User: The target is a response regulator from Phenylobacterium sp., possibly just one domain of it. How does the starting minibinder sit on it?

Target: MPASATPSSAAPAPASPTVVLVDDDVALLQALRFALEIDGFRVVTCETGEQLVEIPLPAEACLVIDFRLSGLDGLAALDDLRRRGVTLPAILITSYASPALHARARCAQAVVLEKPLLGDVLTTCIREVLAPG

Starting design: NKRDNLTREELQRGSERLWAEMMEIAKRLVAEFRADGPSDAEILELAKQLLAAAREAQAQFVREGDYEEALEAFKRAARRALERERRKLQ

Modelled complex:
Amino acid sequence: MPASATPSSAAPAPASPTVVLVDDDVALLQALRFALEIDGFRVVTCETGEQLVEIPLPAEACLVIDFRLSGLDGLAALDDLRRRGVTLPAILITSYASPALHARARCAQAVVLEKPLLGDVLTTCIREVLAPG
Amino acid sequence: NKRDNLTREELQRGSERLWAEMMEIAKRLVAEFRADGPSDAEILELAKQLLAAAREAQAQFVREGDYEEALEAFKRAARRALERERRKLQ
Repeated sequence: MPASATPSSAAPAPASPTVVLVDDDVALLQALRFALEIDGFRVVTCETGEQLVEIPLPAEACLVIDFRLSGLDGLAALDDLRRRGVTLPAILITSYASPALHARARCAQAVVLEKPLLGDVLTTCIREVLAPG
Repeated sequence: NKRDNLTREELQRGSERLWAEMMEIAKRLVAEFRADGPSDAEILELAKQLLAAAREAQAQFVREGDYEEALEAFKRAARRALERERRKLQ
């Protein structure tokens, strides 16, 4: 029963939040990783949807997935994870979010962000989906 | 204004390309600064200033559509940030 006790004031300093970042554009992937690390995140990277579904995932993380991947697309990879019981919050990044894409993302329980990702919009969204409540 | 000559797709692709190029430059400047012997906190401070400069330059590109001007604006701000942080080491 995880919620029955008062919060402990002696909790250790929180570990850096983890982002699992998936994009087959390696230059962009590494550029996004660098920026997220500056913003205080621990970053795990995948270049394919196949890698995402094969790696051991952290218990606490935000998935940040580009929709257009070579091979298994980003929502197909997320659907596979959901079928296996993965409940990590997920952000889907796309160039254009059609109504059909929004419907698929909603079914996969993913927040949609449209490119270009300006300012701190990605960091803000990651913090929002990781926040309690 | 060069923005008017770009499609939405060209703007998105240009923004991504600009970001990747600025982050490669930022990585090199951080590596140069690391060789000067700063603490981890001092390295992080430079990196934060470079990220802020990159975000401003990307916004400039999206507003104006001029890739080279945005990249040059970033380079100027990045060099000023590096020089400022190097002076603090002395």

Advisor: All structures and binding changes here are computed predictions, not experimental observations. The binder uses its first two helices. Helix 1 runs from the target's loop residues S95 and K115 across its helical A27, L28, A31, F34 and A35. Helix 2 covers the target's A35, I38 and D39 and the loop from L118 to D120.

User: Is the binder swap K48→L predicted to strengthen or weaken binding?

Advisor: To weaken it greatly. K48, on helix 2, only grazes the target's I38. Leucine might seem a natural partner for isoleucine, but this design has no reliable pose, so contacts cannot explain the loss.

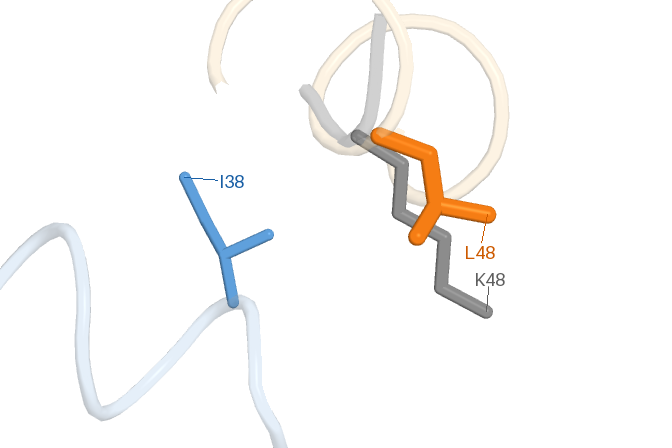
K48→L beside the target's I38, with the old side chain gray, the new one orange and target residues blue. Throughout, dashed lines are the polar contacts of just the one model drawn; the text follows the consensus of the predictions, so the two can differ.

User: What is the predicted net effect of L51→Y?

Advisor: A large loss. L51, on helix 2, rests against the target's A35 and I38. The tyrosine design cannot be placed with confidence; its ring is probably too bulky for that spot.

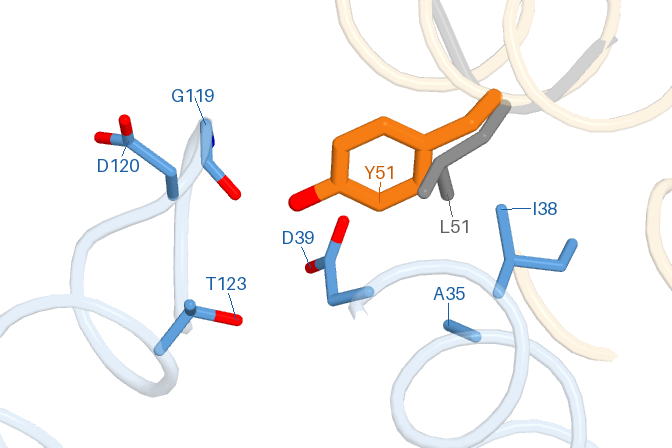
L51→Y with the target's A35, I38 and D39.

User: How is modelled binding affected by R55→H?

Advisor: Very negatively. R55, on helix 2, forms a salt bridge with the target's D39, hydrogen-bonds to the G119 backbone and lies against G119 and D120. Histidine, shorter and mostly neutral, is unlikely to do all that, and its pose is uncertain.

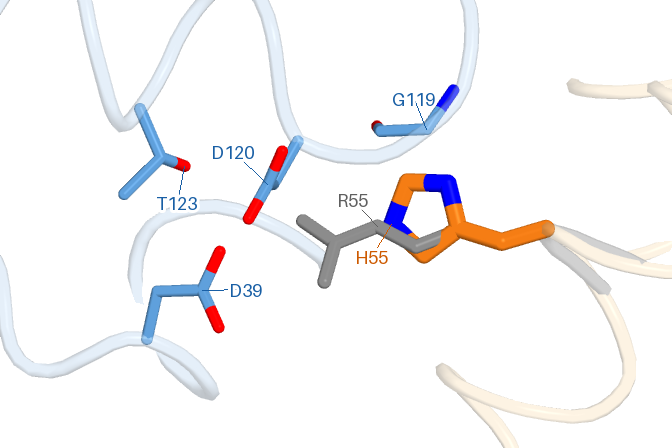
R55→H with the target's D39, G119 and D120.

User: Does predicted binding survive A47→F intact?

Advisor: No, it weakens sharply. The methyl group of A47, on helix 2, touches the target's I38. There may be no room for a ring, and no dependable pose emerges.

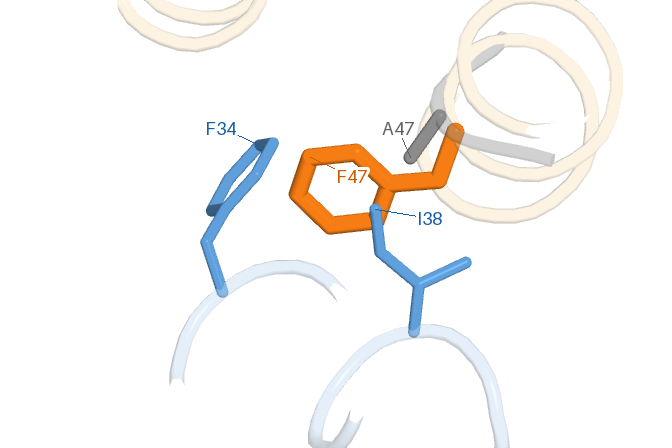
A47→F with the target's F34 and I38.

User: Is E16→K expected to make this a weaker binder?

Advisor: Yes, much weaker, with no convincing pose. E16, on helix 1, lies against the target's L28 and forms a salt bridge with its K115, though it is also near the like-charged D25. Lysine could suit D25 but would repel K115, which suggests the bridge matters more.

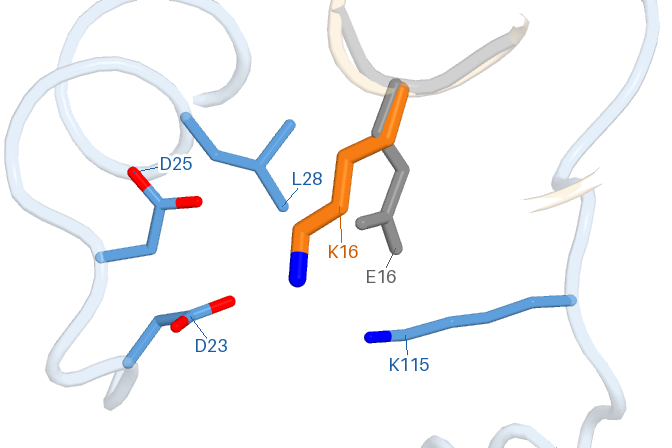
E16→K with the target's D25, L28 and K115.

User: Is D36→E predicted to strengthen or weaken binding?

Advisor: To strengthen it. The swap lengthens an acidic side chain on helix 1, but neither residue touches the target consistently, so contacts don't explain the gain. The D36→E design becomes the parent sequence.

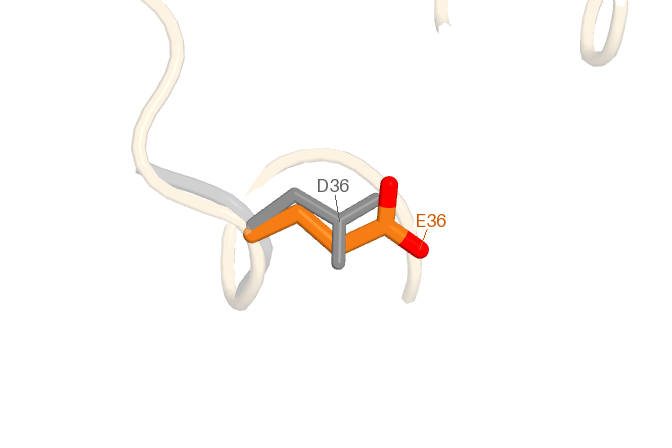
D36→E, with no target residue close enough to draw.

User: What is the computed net effect of K48→M on that parent sequence?

Advisor: A large loss. Lysine brushes the target's I38, while methionine leaves the pose in doubt. Both it and leucine remove the charge, which may therefore matter in a way the contacts don't show.

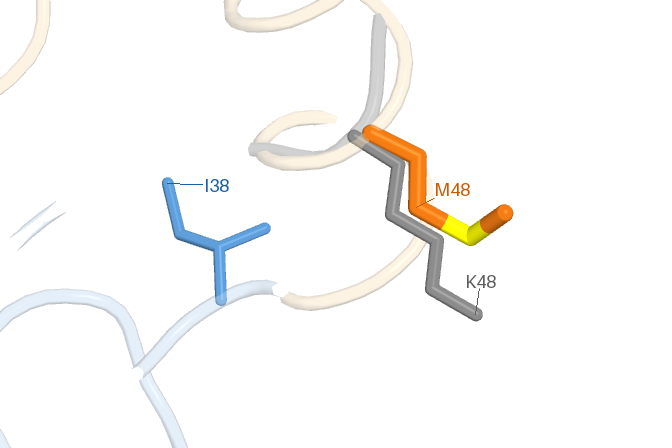
K48→M beside the target's I38.

User: How is predicted binding affected by L44→F?

Advisor: It drops steeply. L44, on helix 2, just reaches the target's I38, and phenylalanine settles against it more fully. The closer contact doesn't account for the drop, and shows that extra packing need not help.

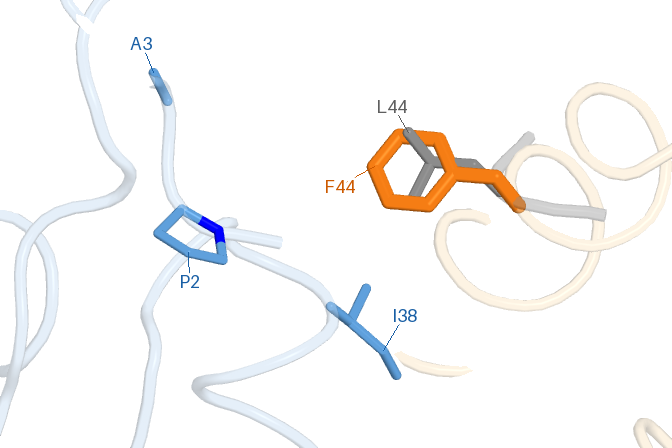
L44→F with the target's P2, A3 and I38.

User: Does modelled binding survive R55→D intact?

Advisor: No, it weakens greatly, and the pose is unreliable. Aspartate puts a short, negative side chain where arginine pairs with the target's D39 and lies against D120, so repulsion probably replaces attraction.

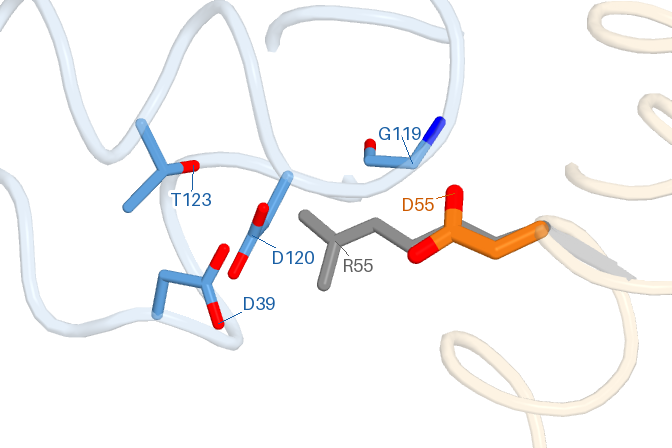
R55→D with the target's D39, G119 and D120.

User: Is R13→Q predicted to make this a weaker binder?

Advisor: No, binding stays about the same. Neither residue at this helix 1 position keeps a contact with the target, so the charge seems dispensable. The binder's A20 loses touch with the target's A27 at no evident cost. The parent sequence keeps R13.

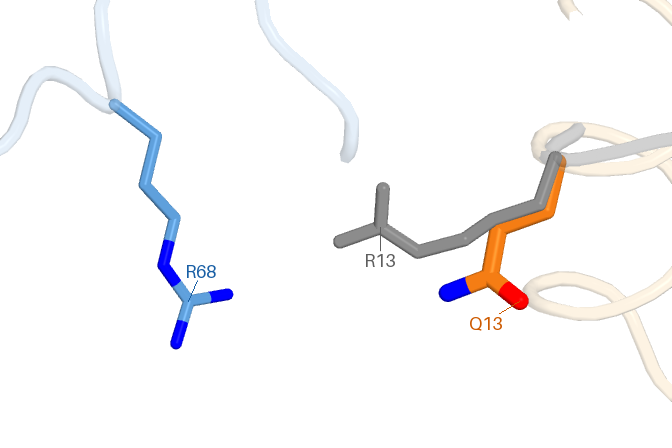
R13→Q with the target's R68.

User: Is A47→I predicted to strengthen or weaken binding?

Advisor: To weaken it greatly. Alanine touches the target's I38, whereas isoleucine meets A31, F34 and A35 because the binder sits differently. Taken with the phenylalanine design, this suggests the original fit needs a small residue here.

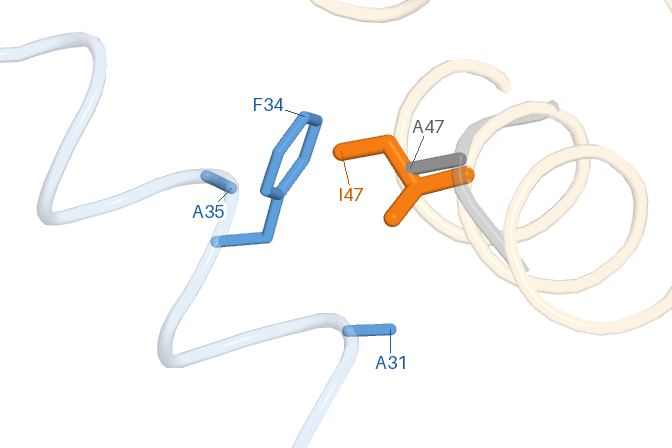
A47→I with the target's A31, F34 and A35.

User: What net effect is expected from Q58→H?

Advisor: A gain in binding. Both residues lie against the target's L118 from helix 2, and the flat ring may cover it better. The binder's V62 also picks up the target's P116. Meanwhile, the binder's Q12 loses its hydrogen bond to the target's K115 backbone, E16 its packing against K115, and A26 its contact with F34, so the cause is hard to isolate. The parent sequence now carries D36→E + Q58→H.

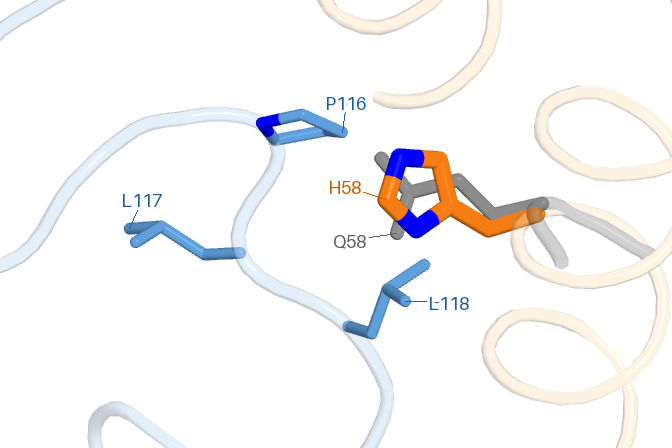
Q58→H with the target's P116, L117 and L118.

User: How is computed binding affected by E85→M?

Advisor: Very negatively. E85, on helix 3, has no lasting contact with the target, yet the methionine design has no trustworthy pose. The interface offers no explanation.

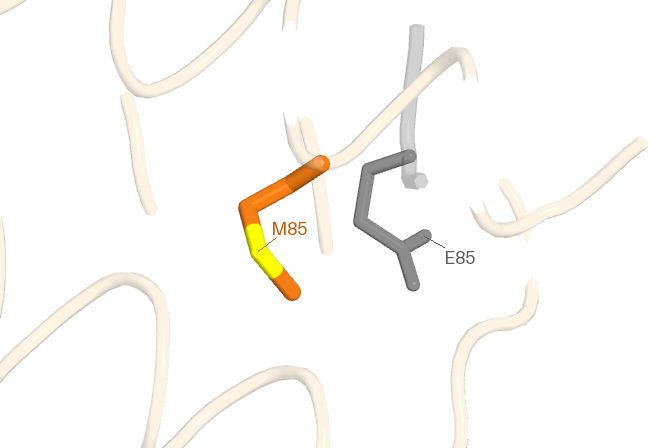
E85→M, with no target residue close enough to draw.

User: Does predicted binding survive L51→F intact?

Advisor: No, it falls sharply. Leucine fits against the target's A35 and I38, while phenylalanine, like tyrosine, leaves the placement uncertain. With no hydroxyl to blame, the ring's bulk or shape is the likely problem.

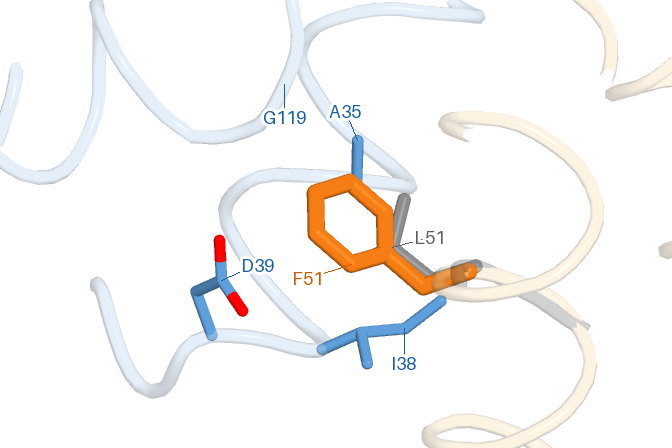
L51→F with the target's A35 and I38.

User: Is L44→I expected to make this a weaker binder?

Advisor: Yes, far weaker. Leucine's light touch on the target's I38 disappears, although the binder's A26 regains the target's F34. Since both more and less contact at position 44 fare badly, leucine's shape may matter for how the binder's own helices pack.

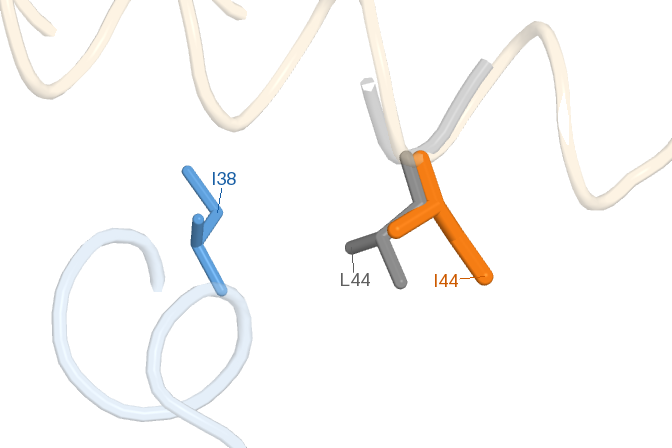
L44→I beside the target's I38.

User: Is W19→F predicted to strengthen or weaken binding?

Advisor: To strengthen it. In the current parent sequence, W19 on helix 1 only skims the target's L28, A31 and L32. Phenylalanine sits against A31 and A35, the contacts tryptophan makes in the starting design. The smaller ring plausibly fits this shallow, nonpolar surface better, and W19→F joins the parent sequence.

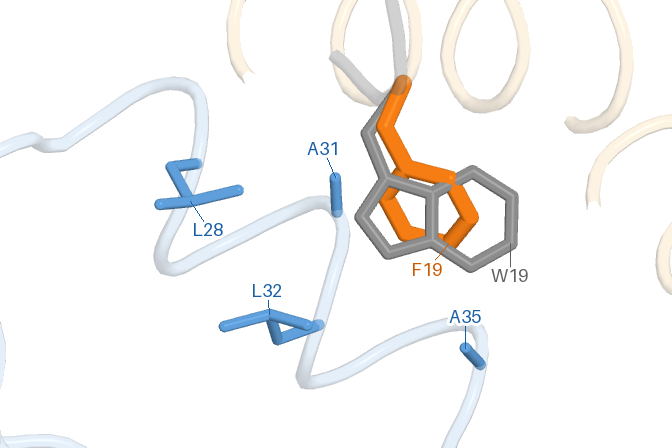
W19→F with the target's L28, A31, L32 and A35.

User: What is the predicted net effect of R8→Q?

Advisor: A large loss. R8, on helix 1, hydrogen-bonds to the backbone of the target's S95. Glutamine can donate hydrogen bonds too, but is shorter and uncharged, so it may not hold that loop. Its pose is uncertain.

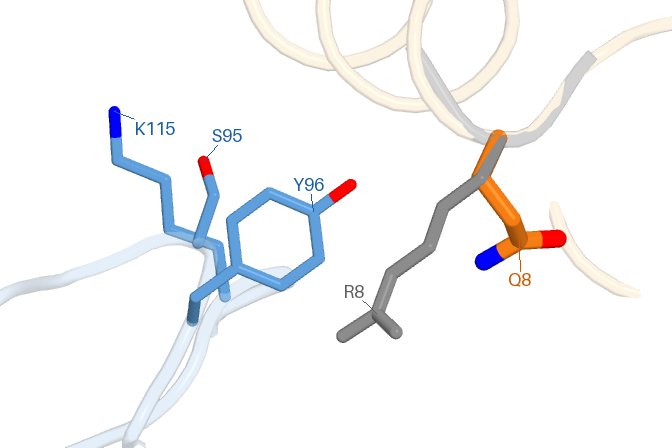
R8→Q with the target's S95, Y96 and K115.

User: How is modelled binding affected by R55→F?

Advisor: It suffers greatly, with no reliable pose. A phenyl ring can reproduce neither arginine's salt bridge to the target's D39 nor its hydrogen bond to G119. Histidine, aspartate and phenylalanine all lack arginine's reach and firm positive charge, which this site appears to need.

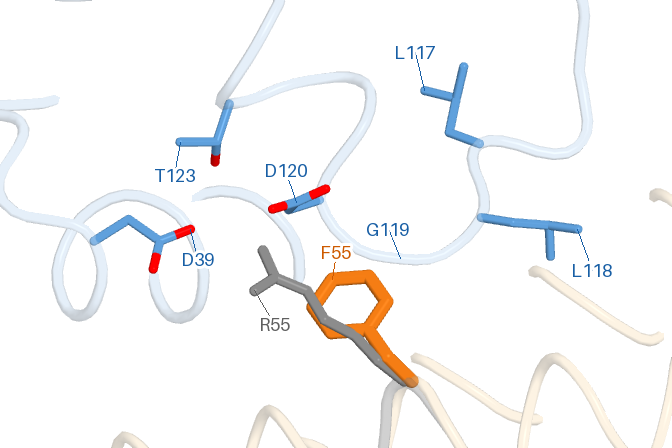
R55→F with the target's D39, G119 and D120.

User: Which design comes out best overall?

Advisor: The one with W19→F + D36→E + Q58→H. It is predicted to bind far better than the start, with a confidently modelled interface.

Final design: NKRDNLTREELQRGSERLFAEMMEIAKRLVAEFRAEGPSDAEILELAKQLLAAAREAHAQFVREGDYEEALEAFKRAARRALERERRKLQ

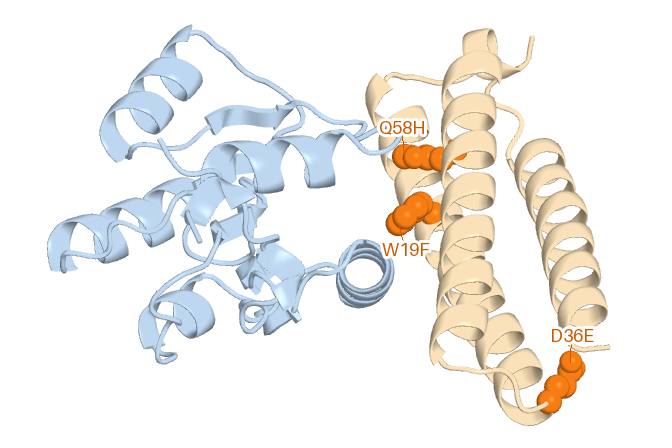
The final complex, with the target pale blue, the binder pale orange and side chains that differ from the start as orange spheres.

User: What does this target want from a binder?

Advisor: The predictions favor closely fitted nonpolar side chains on the target's helical face: phenylalanine at binder position 19 against A31 and A35, leucine at 51 against A35 and I38, and a small alanine at 47 against I38. The binder's M23 and K27 cover the target's F34, though neither is varied here.

Around that patch, they favor arginine at 55 for the target's D39 and G119, glutamate at 16 for its K115, and arginine at 8 for its S95 backbone. Histidine at 58, alongside the binder's V62, suits the target's P116 to L118 loop. They also prefer the binder's L44, K48, E36 and E85, for reasons the contacts leave unclear.

The swaps to avoid, on these predictions, are larger residues at 47, aromatic rings at 51, and removal or reversal of the charges at 8, 16, 48 and 55. Adding hydrophobic bulk near the target's I38 is consistently predicted to weaken binding.